# A minibinder interface with a DUF1579 domain-containing protein

The starting design is an 81-residue minibinder with three helices and a C-terminal loop. It has no reliably placed position on its target, a DUF1579 domain-containing protein from an Acidimicrobiia bacterium.

Target sequence: MKNETLTDLDVLIGEWELELSGAWFLDSLDTTHHGRATFSWMDDAFVVMHSTMEGDPMWEMVFGRSDANEQLYVLYHDDRGVCRLFDVTFDDTTWEMSREDPDFHQRFLSDLEPDLIRGRWEASDDQGETWRKDFDLVFKRA

Starting binder sequence: PTEEEEEIMLYLIRVQNLVILAGGKELSREEIARETGRRLKEKYPEIDVSEEEAAEIADELYDKTKRDLRRAPFPLKPLVK

This is the structural model for those sequences.
């Protein structure tokens, strides 16, 4: 029986094709990289996402909700041993994630449709005063 | 070279240095710098810097590049082939 506190995330469940572009730290300005993301339920309790890019593992996410309040969180992790906790905002038209850590801030901002998520990742090195785009990320339902 | 040309050159060296380091090969610091210089001139032969000069700059940027790799928003290795 699925966790009622996460049922809004059901719209993500399934397979998605990823397109990553516009990354300032890659050596081709117009290169689009292709990947996949899969969202699924873990133990009917959490929504998990697992992704590949160009055939290689990229990152994973576990979505949950605080038992102390209604805040949605996601635990991001990848094979560098990096672990990041993001606050999640999610409704019919918006999926956003953000973290404010001492080294730098990050956010993902996206517009959500049933078969298309158009988003971008941004970072701030000045405690949220200014933001730069790191790359665009588009999810297309497979 | 103009200030703009120099800024572009330094940016491209930094990007190549990051790409080489992200590739995950077991390379020494010196090998990374040499490969950065070689790769820069292969991709951008028109840039007014020698392969050796580019390698020297890449070596000077080594610690910064390691920091950039650690802070990257995601693992870069899948993207840097």
């Amino acid at each position: 029986m699925k966790n009622e506190t996460l049922t809004d995330l059901d719209v993500l469940i399934g397979e998605w094709e990823l397109e990553l572009s516009g990354a300032w730290f890659l050596d081709s300005l117009d290169t689009t990289h292709h990947g996949r993301a899969t969202f699924s339920w873990m133990d009917d309790a959490f929504v998990v996402m697992h992704s590949t890019m160009e055939g290689d593992p990229m990152w994973e996410m576990v979505f949950g909700r605080s038992d102390a309040n209604e805040q949605l969180y996601v635990l991001y992790h990848d094979d560098r041993g990096v672990c990041r906790l993001f606050d999640v905002t999610f409704d019919d038209t918006t999926w956003e994630m953000s973290r404010e850590d001492p080294d730098f801030h990050q956010r993902f901002l996206s517009d959500l449709e049933p078969d298309l998520i158009r988003g971008r990742w941004e970072a701030s090195d000045d405690q949220g005063e200014t933001w730069r785009k790191d790359f665009d990320l588009v999810f297309k339902r497979a | 070279p103009t200030e703009e040309e120099e800024e572009i050159m330094l940016y491209l060296i930094r990007v190549q240095n990051l790409v080489i380091l992200a590739g995950g090969k077991e390379l020494s610091r010196e090998e990374i710098a040499r490969e950065t210089g070689r790769r820069l001139k292969e991709k951008y032969p028109e840039i007014d810097v020698s392969e050796e000069e580019a390698a020297e700059i890449a070596d000077e940027l080594y610690d910064k590049t390691k920091r950039d790799l650690r802070r990257a928003p995601f693992p870069l290795k899948p993207l840097v082939k």

All structures and changes in binding are computed, not measured. Each trial edits the baseline, the best design so far, and is compared with it.

## The binder's loops and helices

Applied to the baseline, L76E is predicted to disfavor binding. It replaces a hydrophobic side chain in the C-terminal loop with an acid, but neither version is placed well enough for contacts to explain the loss.

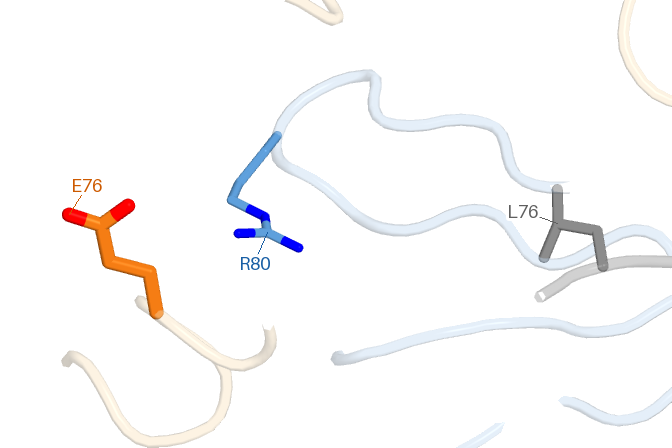
L76E near target R80, with the old binder laid onto the new pose, the old side chain gray, the new one orange and target residues blue. Only one of the repeated predictions is pictured each time, with dashes for its possible hydrogen bonds; the description keeps to bonds found in a majority of the models.

Consider R39S/P75S. Predicted affinity is neither appreciably raised nor lowered, and the pair is not kept. Removing a charge from helix 2 and a rigid proline from the loop leaves the binder's position unresolved.

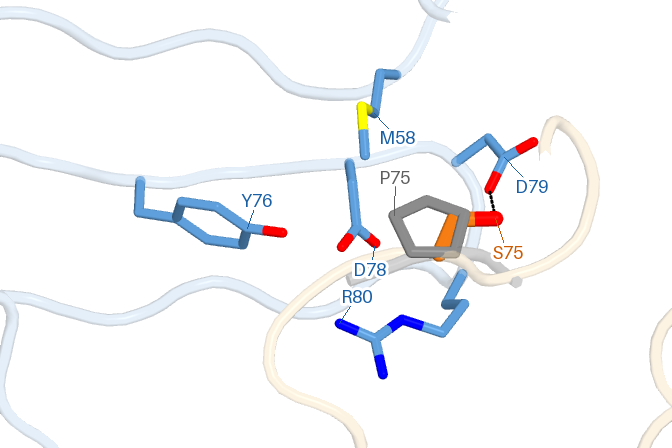
P75S with target M58, Y76, D78, D79 and R80.

Y44R/R71M is expected to weaken binding. A loop aromatic becomes charged while helix 3 loses a charge. The placement remains uncertain, and the loss cannot be assigned to either edit.

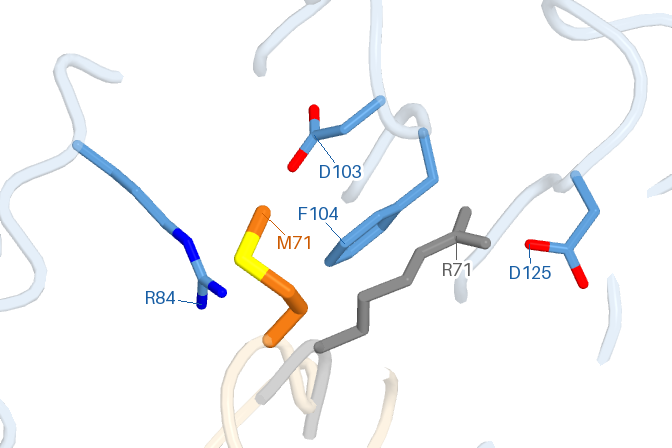
R71M with target R84, D103, F104 and D125.

A72G/F74K impairs modelled binding. Glycine adds flexibility to the loop and lysine replaces a hydrophobic ring. Either could be costly, but there are no dependable contacts to distinguish them.

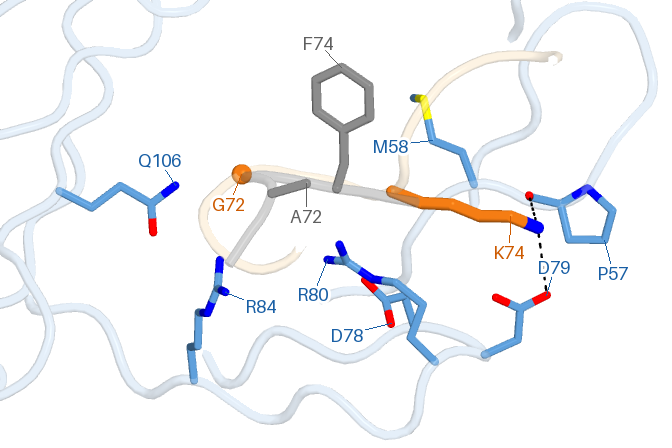
A72G/F74K with target M58, D78, R80, R84 and Q106.

Carrying Y11T/R71M, the binder is predicted to bind about as well as the baseline, and still lacks a defined position. R71M has now accompanied both a loss and a neutral result, which suggests that its partner edit matters. The starting design remains the baseline.

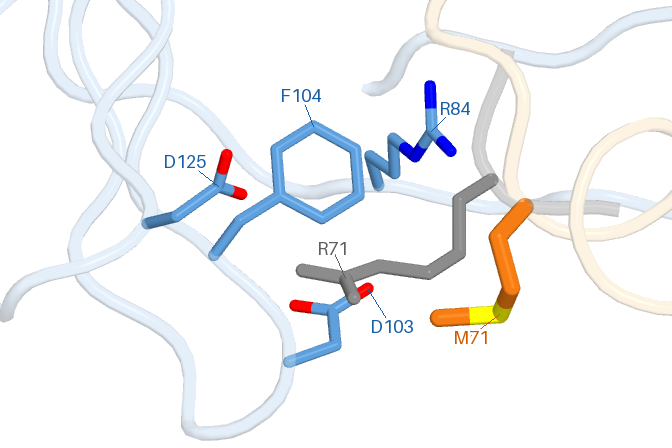
R71M beside target R84, D103, F104 and D125.

R70Y/R71W disfavors binding in the prediction and is dropped. Two neighboring arginines in helix 3 become bulky aromatics, with no trustworthy structure to show why this hurts.

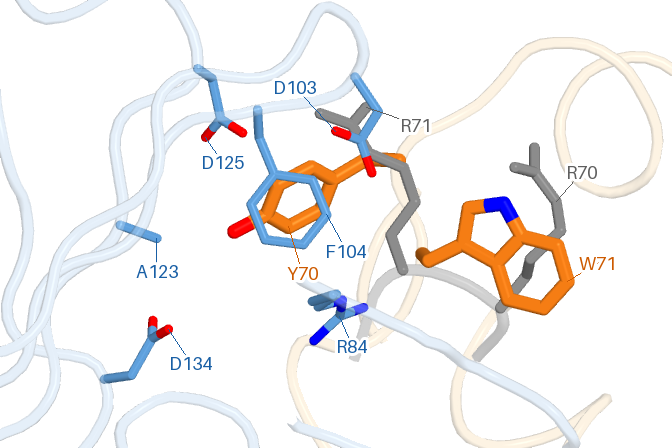
R70Y/R71W with target R84, D103, F104, D125 and D134.

Next is D68Y/P78F, with which predicted affinity is raised. The binder now adopts a defined pose. Its Y68, in helix 3, hydrogen-bonds to target W24 and D134 and lies against both of them and F25. Its F78, in the loop, rests on target H33, M53 and E54. The two rings plausibly anchor separate patches, although this trial cannot divide the credit. Both edits enter the baseline.

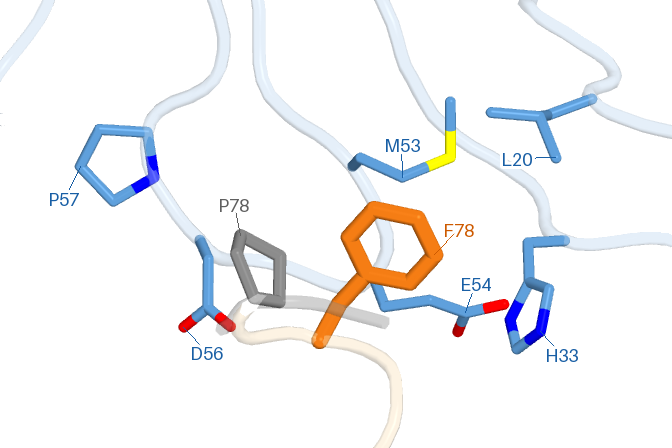
P78F with target L20, H33, M53 and E54.

## The binder's loop against the target's strands

F74I is expected to strengthen binding and is carried forward. Binder F74 contacts target L20, M58, W59 and F135, all in strands, and isoleucine keeps all but L20. The smaller, branched side chain may fit this hydrophobic patch more comfortably, though the contacts alone do not explain the gain.

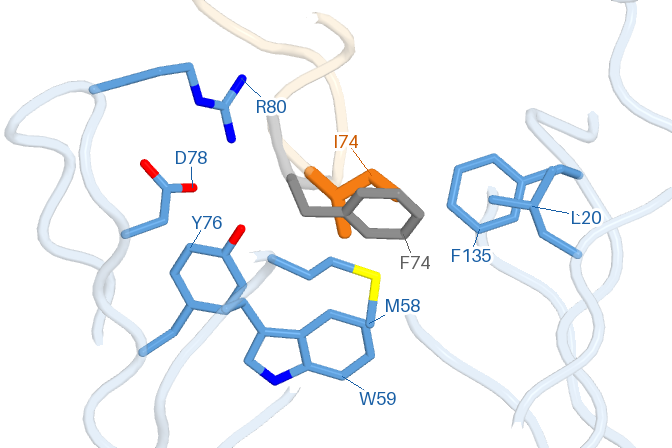
F74I with target L20, M58, W59 and F135.

L79D greatly impairs predicted binding. Binder L79 lies against target F25, whereas aspartate touches target H33 and sits close to the like charge of target D27. Binder Y11, V15 and L18 also lose interactions with target W24 or F25, while binder L10 and F78 gain contacts. Charge repulsion and the lost hydrophobic cover of F25 are likely causes, and leucine stays.

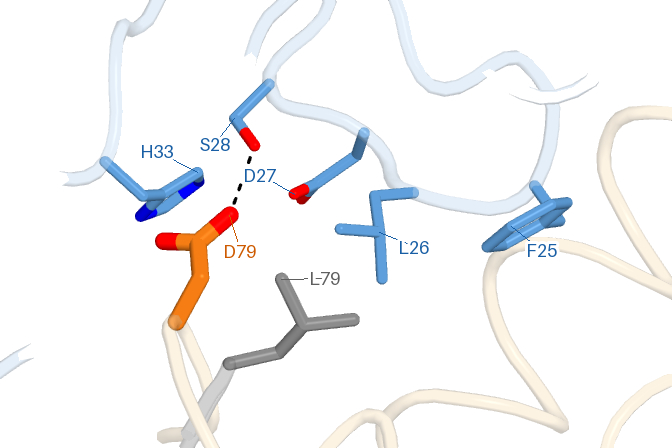
L79D with target F25, L26, D27 and H33.

Carrying I74T, the design is predicted to be a far weaker binder than the baseline. Binder I74 sits against target M58, W59 and F135, but with threonine the whole binder loses its defined placement. Both residues are beta-branched, so branching appears insufficient: threonine is smaller and brings a hydroxyl to a nonpolar patch.

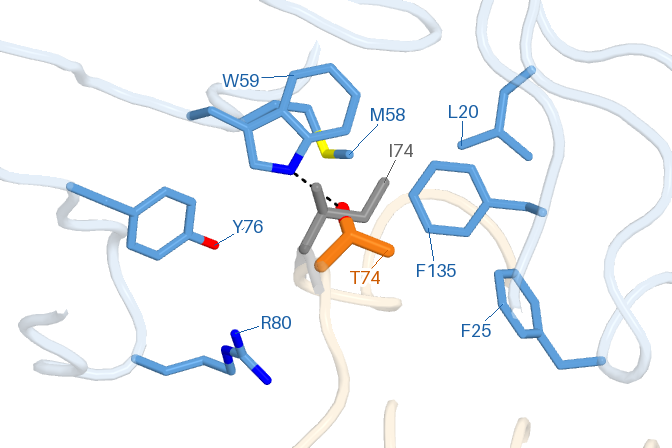
I74T with target M58, W59, Y76 and F135.

Applied to the baseline, Y11K/I74F is computed to disfavor binding. Binder Y11, in helix 1, leans on target W24 and hydrogen-bonds to its backbone, while lysine only grazes it. Binder F74 regains target L20 but reverses an earlier favorable edit. Both edits may contribute, and neither is kept.

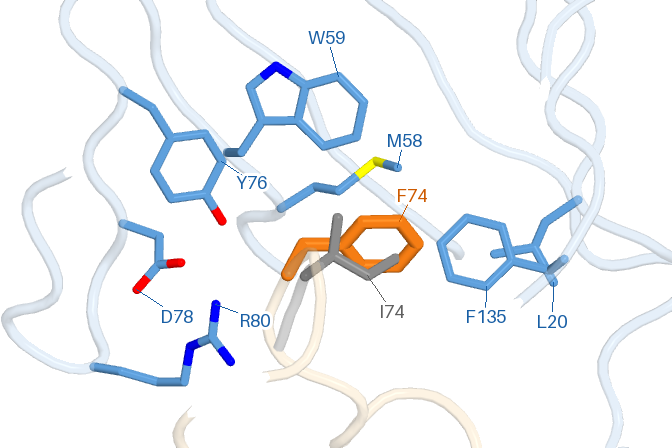
I74F with target L20, M58, W59 and F135.

Consider R71Y/I74P. Predicted affinity is sharply lowered, and the pose becomes uncertain. In the baseline, binder R71 forms a salt bridge with target D103, contacts F104 and hydrogen-bonds through its backbone to target R84 and Q106. Tyrosine cannot supply that charge, and proline may distort the loop where binder I74 meets target M58, W59 and F135. Their effects are not separated.

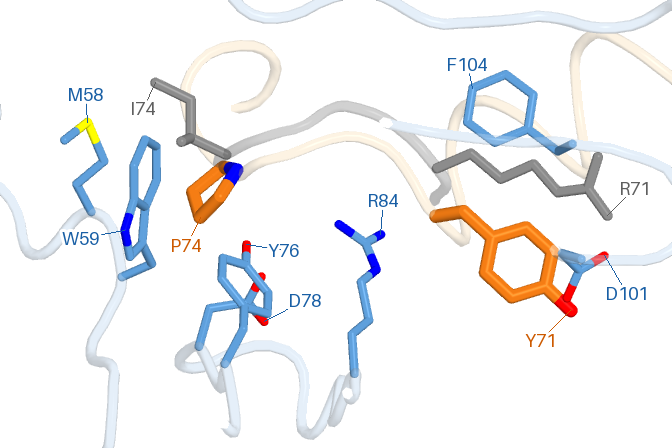
R71Y/I74P with target M58, W59, R84 and F104.

## Helix 1, helix 3 and the loop

R14L/P73N is expected to weaken binding greatly, and the binder can no longer be placed reliably. Before the edits, binder R14 lies against target W24. Binder P73 nestles against target W121, D134 and F135, with its backbone hydrogen-bonded to target Y76 and R84. Proline's ring may hold that backbone in place, but the loss cannot be attributed to P73N alone.

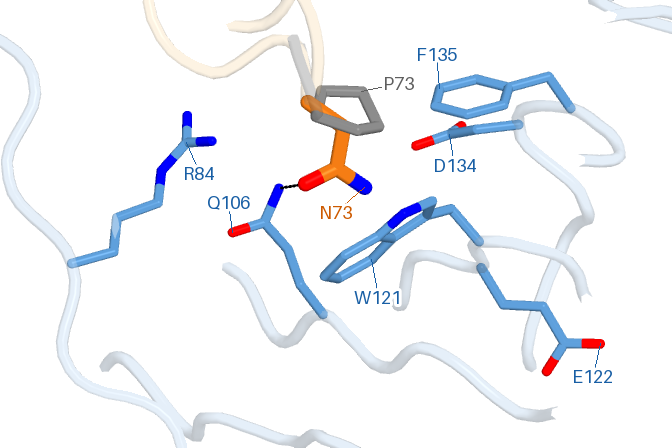
P73N with target R84, W121, D134 and F135.

R14Q/N17M improves modelled binding and joins the baseline. Binder Q14 only brushes target W24, where arginine made fuller contact, and neither N17 nor M17 of the binder touches the target consistently. Elsewhere, binder R70 gains a backbone hydrogen bond to target R80, and binder F78 reaches target L20. The benefit may be indirect, since the edited residues' own contacts do not explain it.

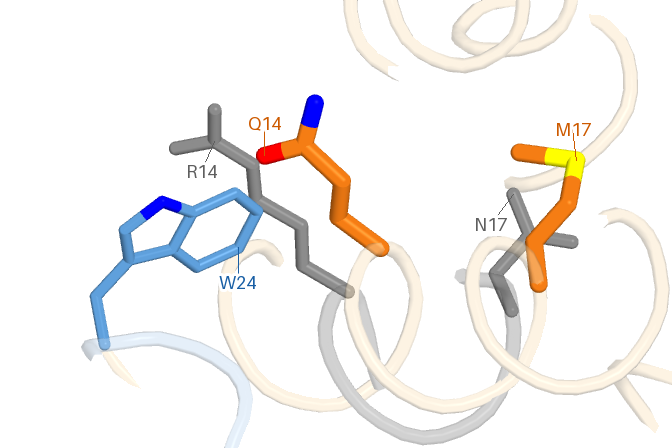
R14Q/N17M with target W24.

With L76N/F78L, the binder is predicted to be far weaker than the baseline, and its position is again unresolved. Binder L76 had covered target F25, and binder F78 had spanned target L20, H33, M53 and E54. A polar residue at the first site and a smaller one at the second may loosen the loop, though either edit could dominate.

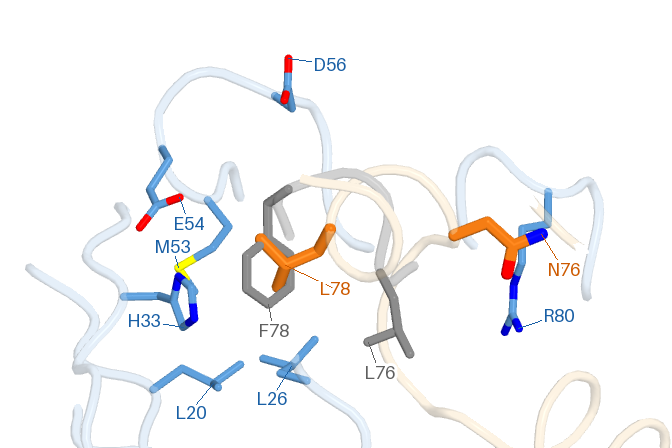
L76N/F78L with target L20, L26, H33, M53 and E54.

Applied to the baseline, R70K is roughly binding-neutral in the prediction. Both residues hydrogen-bond to target R80 and R84 through the binder's backbone, which probably explains why a similar side chain is tolerated. Binder K77 gains a hydrogen bond to the backbone of target P57 without evident benefit, and arginine is retained.

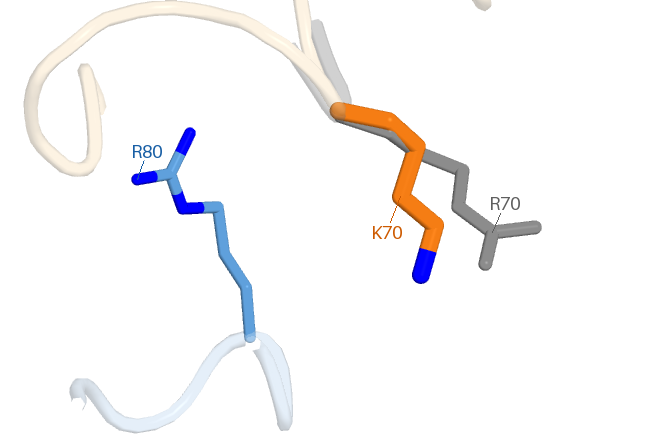
R70K with target R80.

Take Y68D, which restores the starting residue. Predicted affinity is greatly lowered. Aspartate still touches target W24 but loses the tyrosine's hydrogen bonds to W24 and D134, along with its packing against F25 and D134. Binder R71 gains a backbone hydrogen bond to target R84 and a salt bridge with target D125, which do not compensate. This single edit isolates the value of binder Y68, which stays. Its ring and hydroxyl appear to suit a site that is both aromatic and acidic.

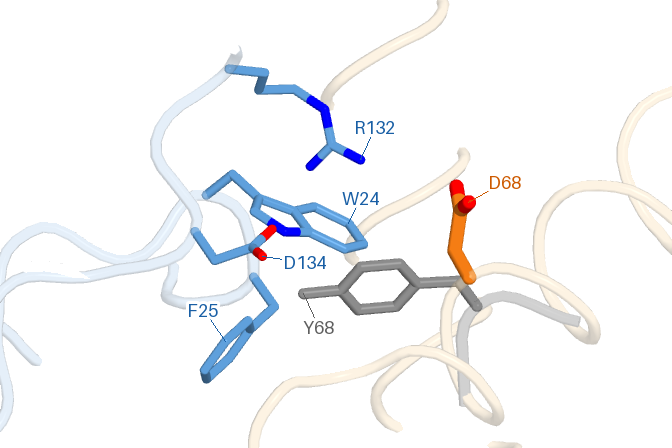
Y68D with target W24, F25, R132 and D134.

L18R is expected to strengthen binding and is kept. Binder L18 lies against target W24 and F25, whereas arginine hydrogen-bonds to the backbone of F25. Contacts shift along helix 1: binder L10 and I13 now meet target W24, and binder Q14 bonds to its backbone. Meanwhile, binder Y11 loses its hold on W24, and binder V15 leaves F25. The gain may reflect this rearrangement as well as arginine's own bond.

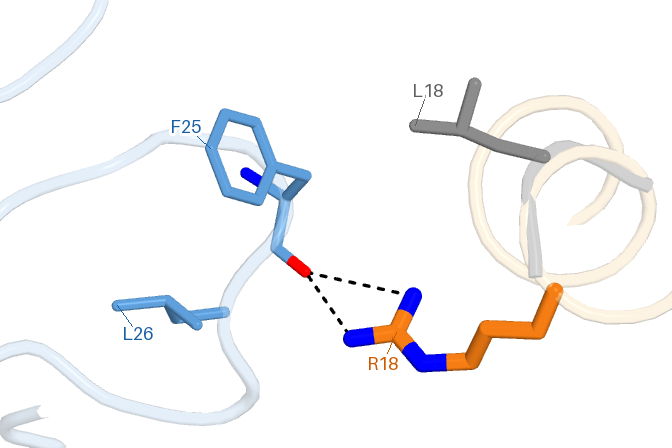
L18R with target F25 and L26, the old binder laid onto the new pose.

## The whole interface

The best design overall carries R14Q/N17M/L18R/D68Y/F74I/P78F. It has a well-defined modelled interface and is predicted to bind far better than the starting design.

Final binder sequence: PTEEEEEIMLYLIQVQMRVILAGGKELSREEIARETGRRLKEKYPEIDVSEEEAAEIADELYDKTKRYLRRAPIPLKFLVK

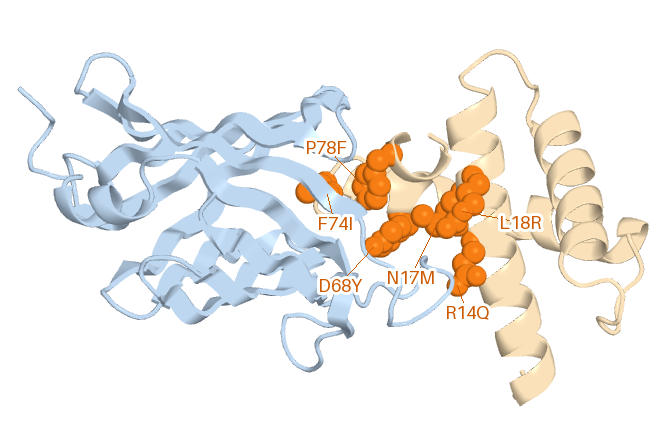
The final complex, with the target pale blue, the binder pale orange and side chains that differ from the start as orange spheres.

The predictions favor a binder that engages both the target's W24–F25 loop and the hydrophobic surface of its strands. At that loop, they favor tyrosine at binder position 68, which also reaches target D134, and arginine at 18 as a hydrogen-bond donor to the target's backbone. Binder Q14 and M17, supported only as a pair, both touch W24 and F25 in the final model. Hydrophobic binder residues L10, I13, L76 and L79 add further cover.

Against the strands, the predictions favor isoleucine over phenylalanine at binder position 74. An aromatic at 78, proline at 73 and arginine at 71, facing target D103, also appear useful, although each was changed only alongside another edit. Binder position 70 bonds largely through its backbone and accepts arginine or lysine.

The predictions disfavor aspartate at binder positions 68 and 79, near target D134 and D27 respectively, and a small polar residue such as threonine at 74. Less directly, the paired edits argue against asparagine at 73 or 76, proline at 74, a bulky aromatic at 71 and a smaller side chain at 78.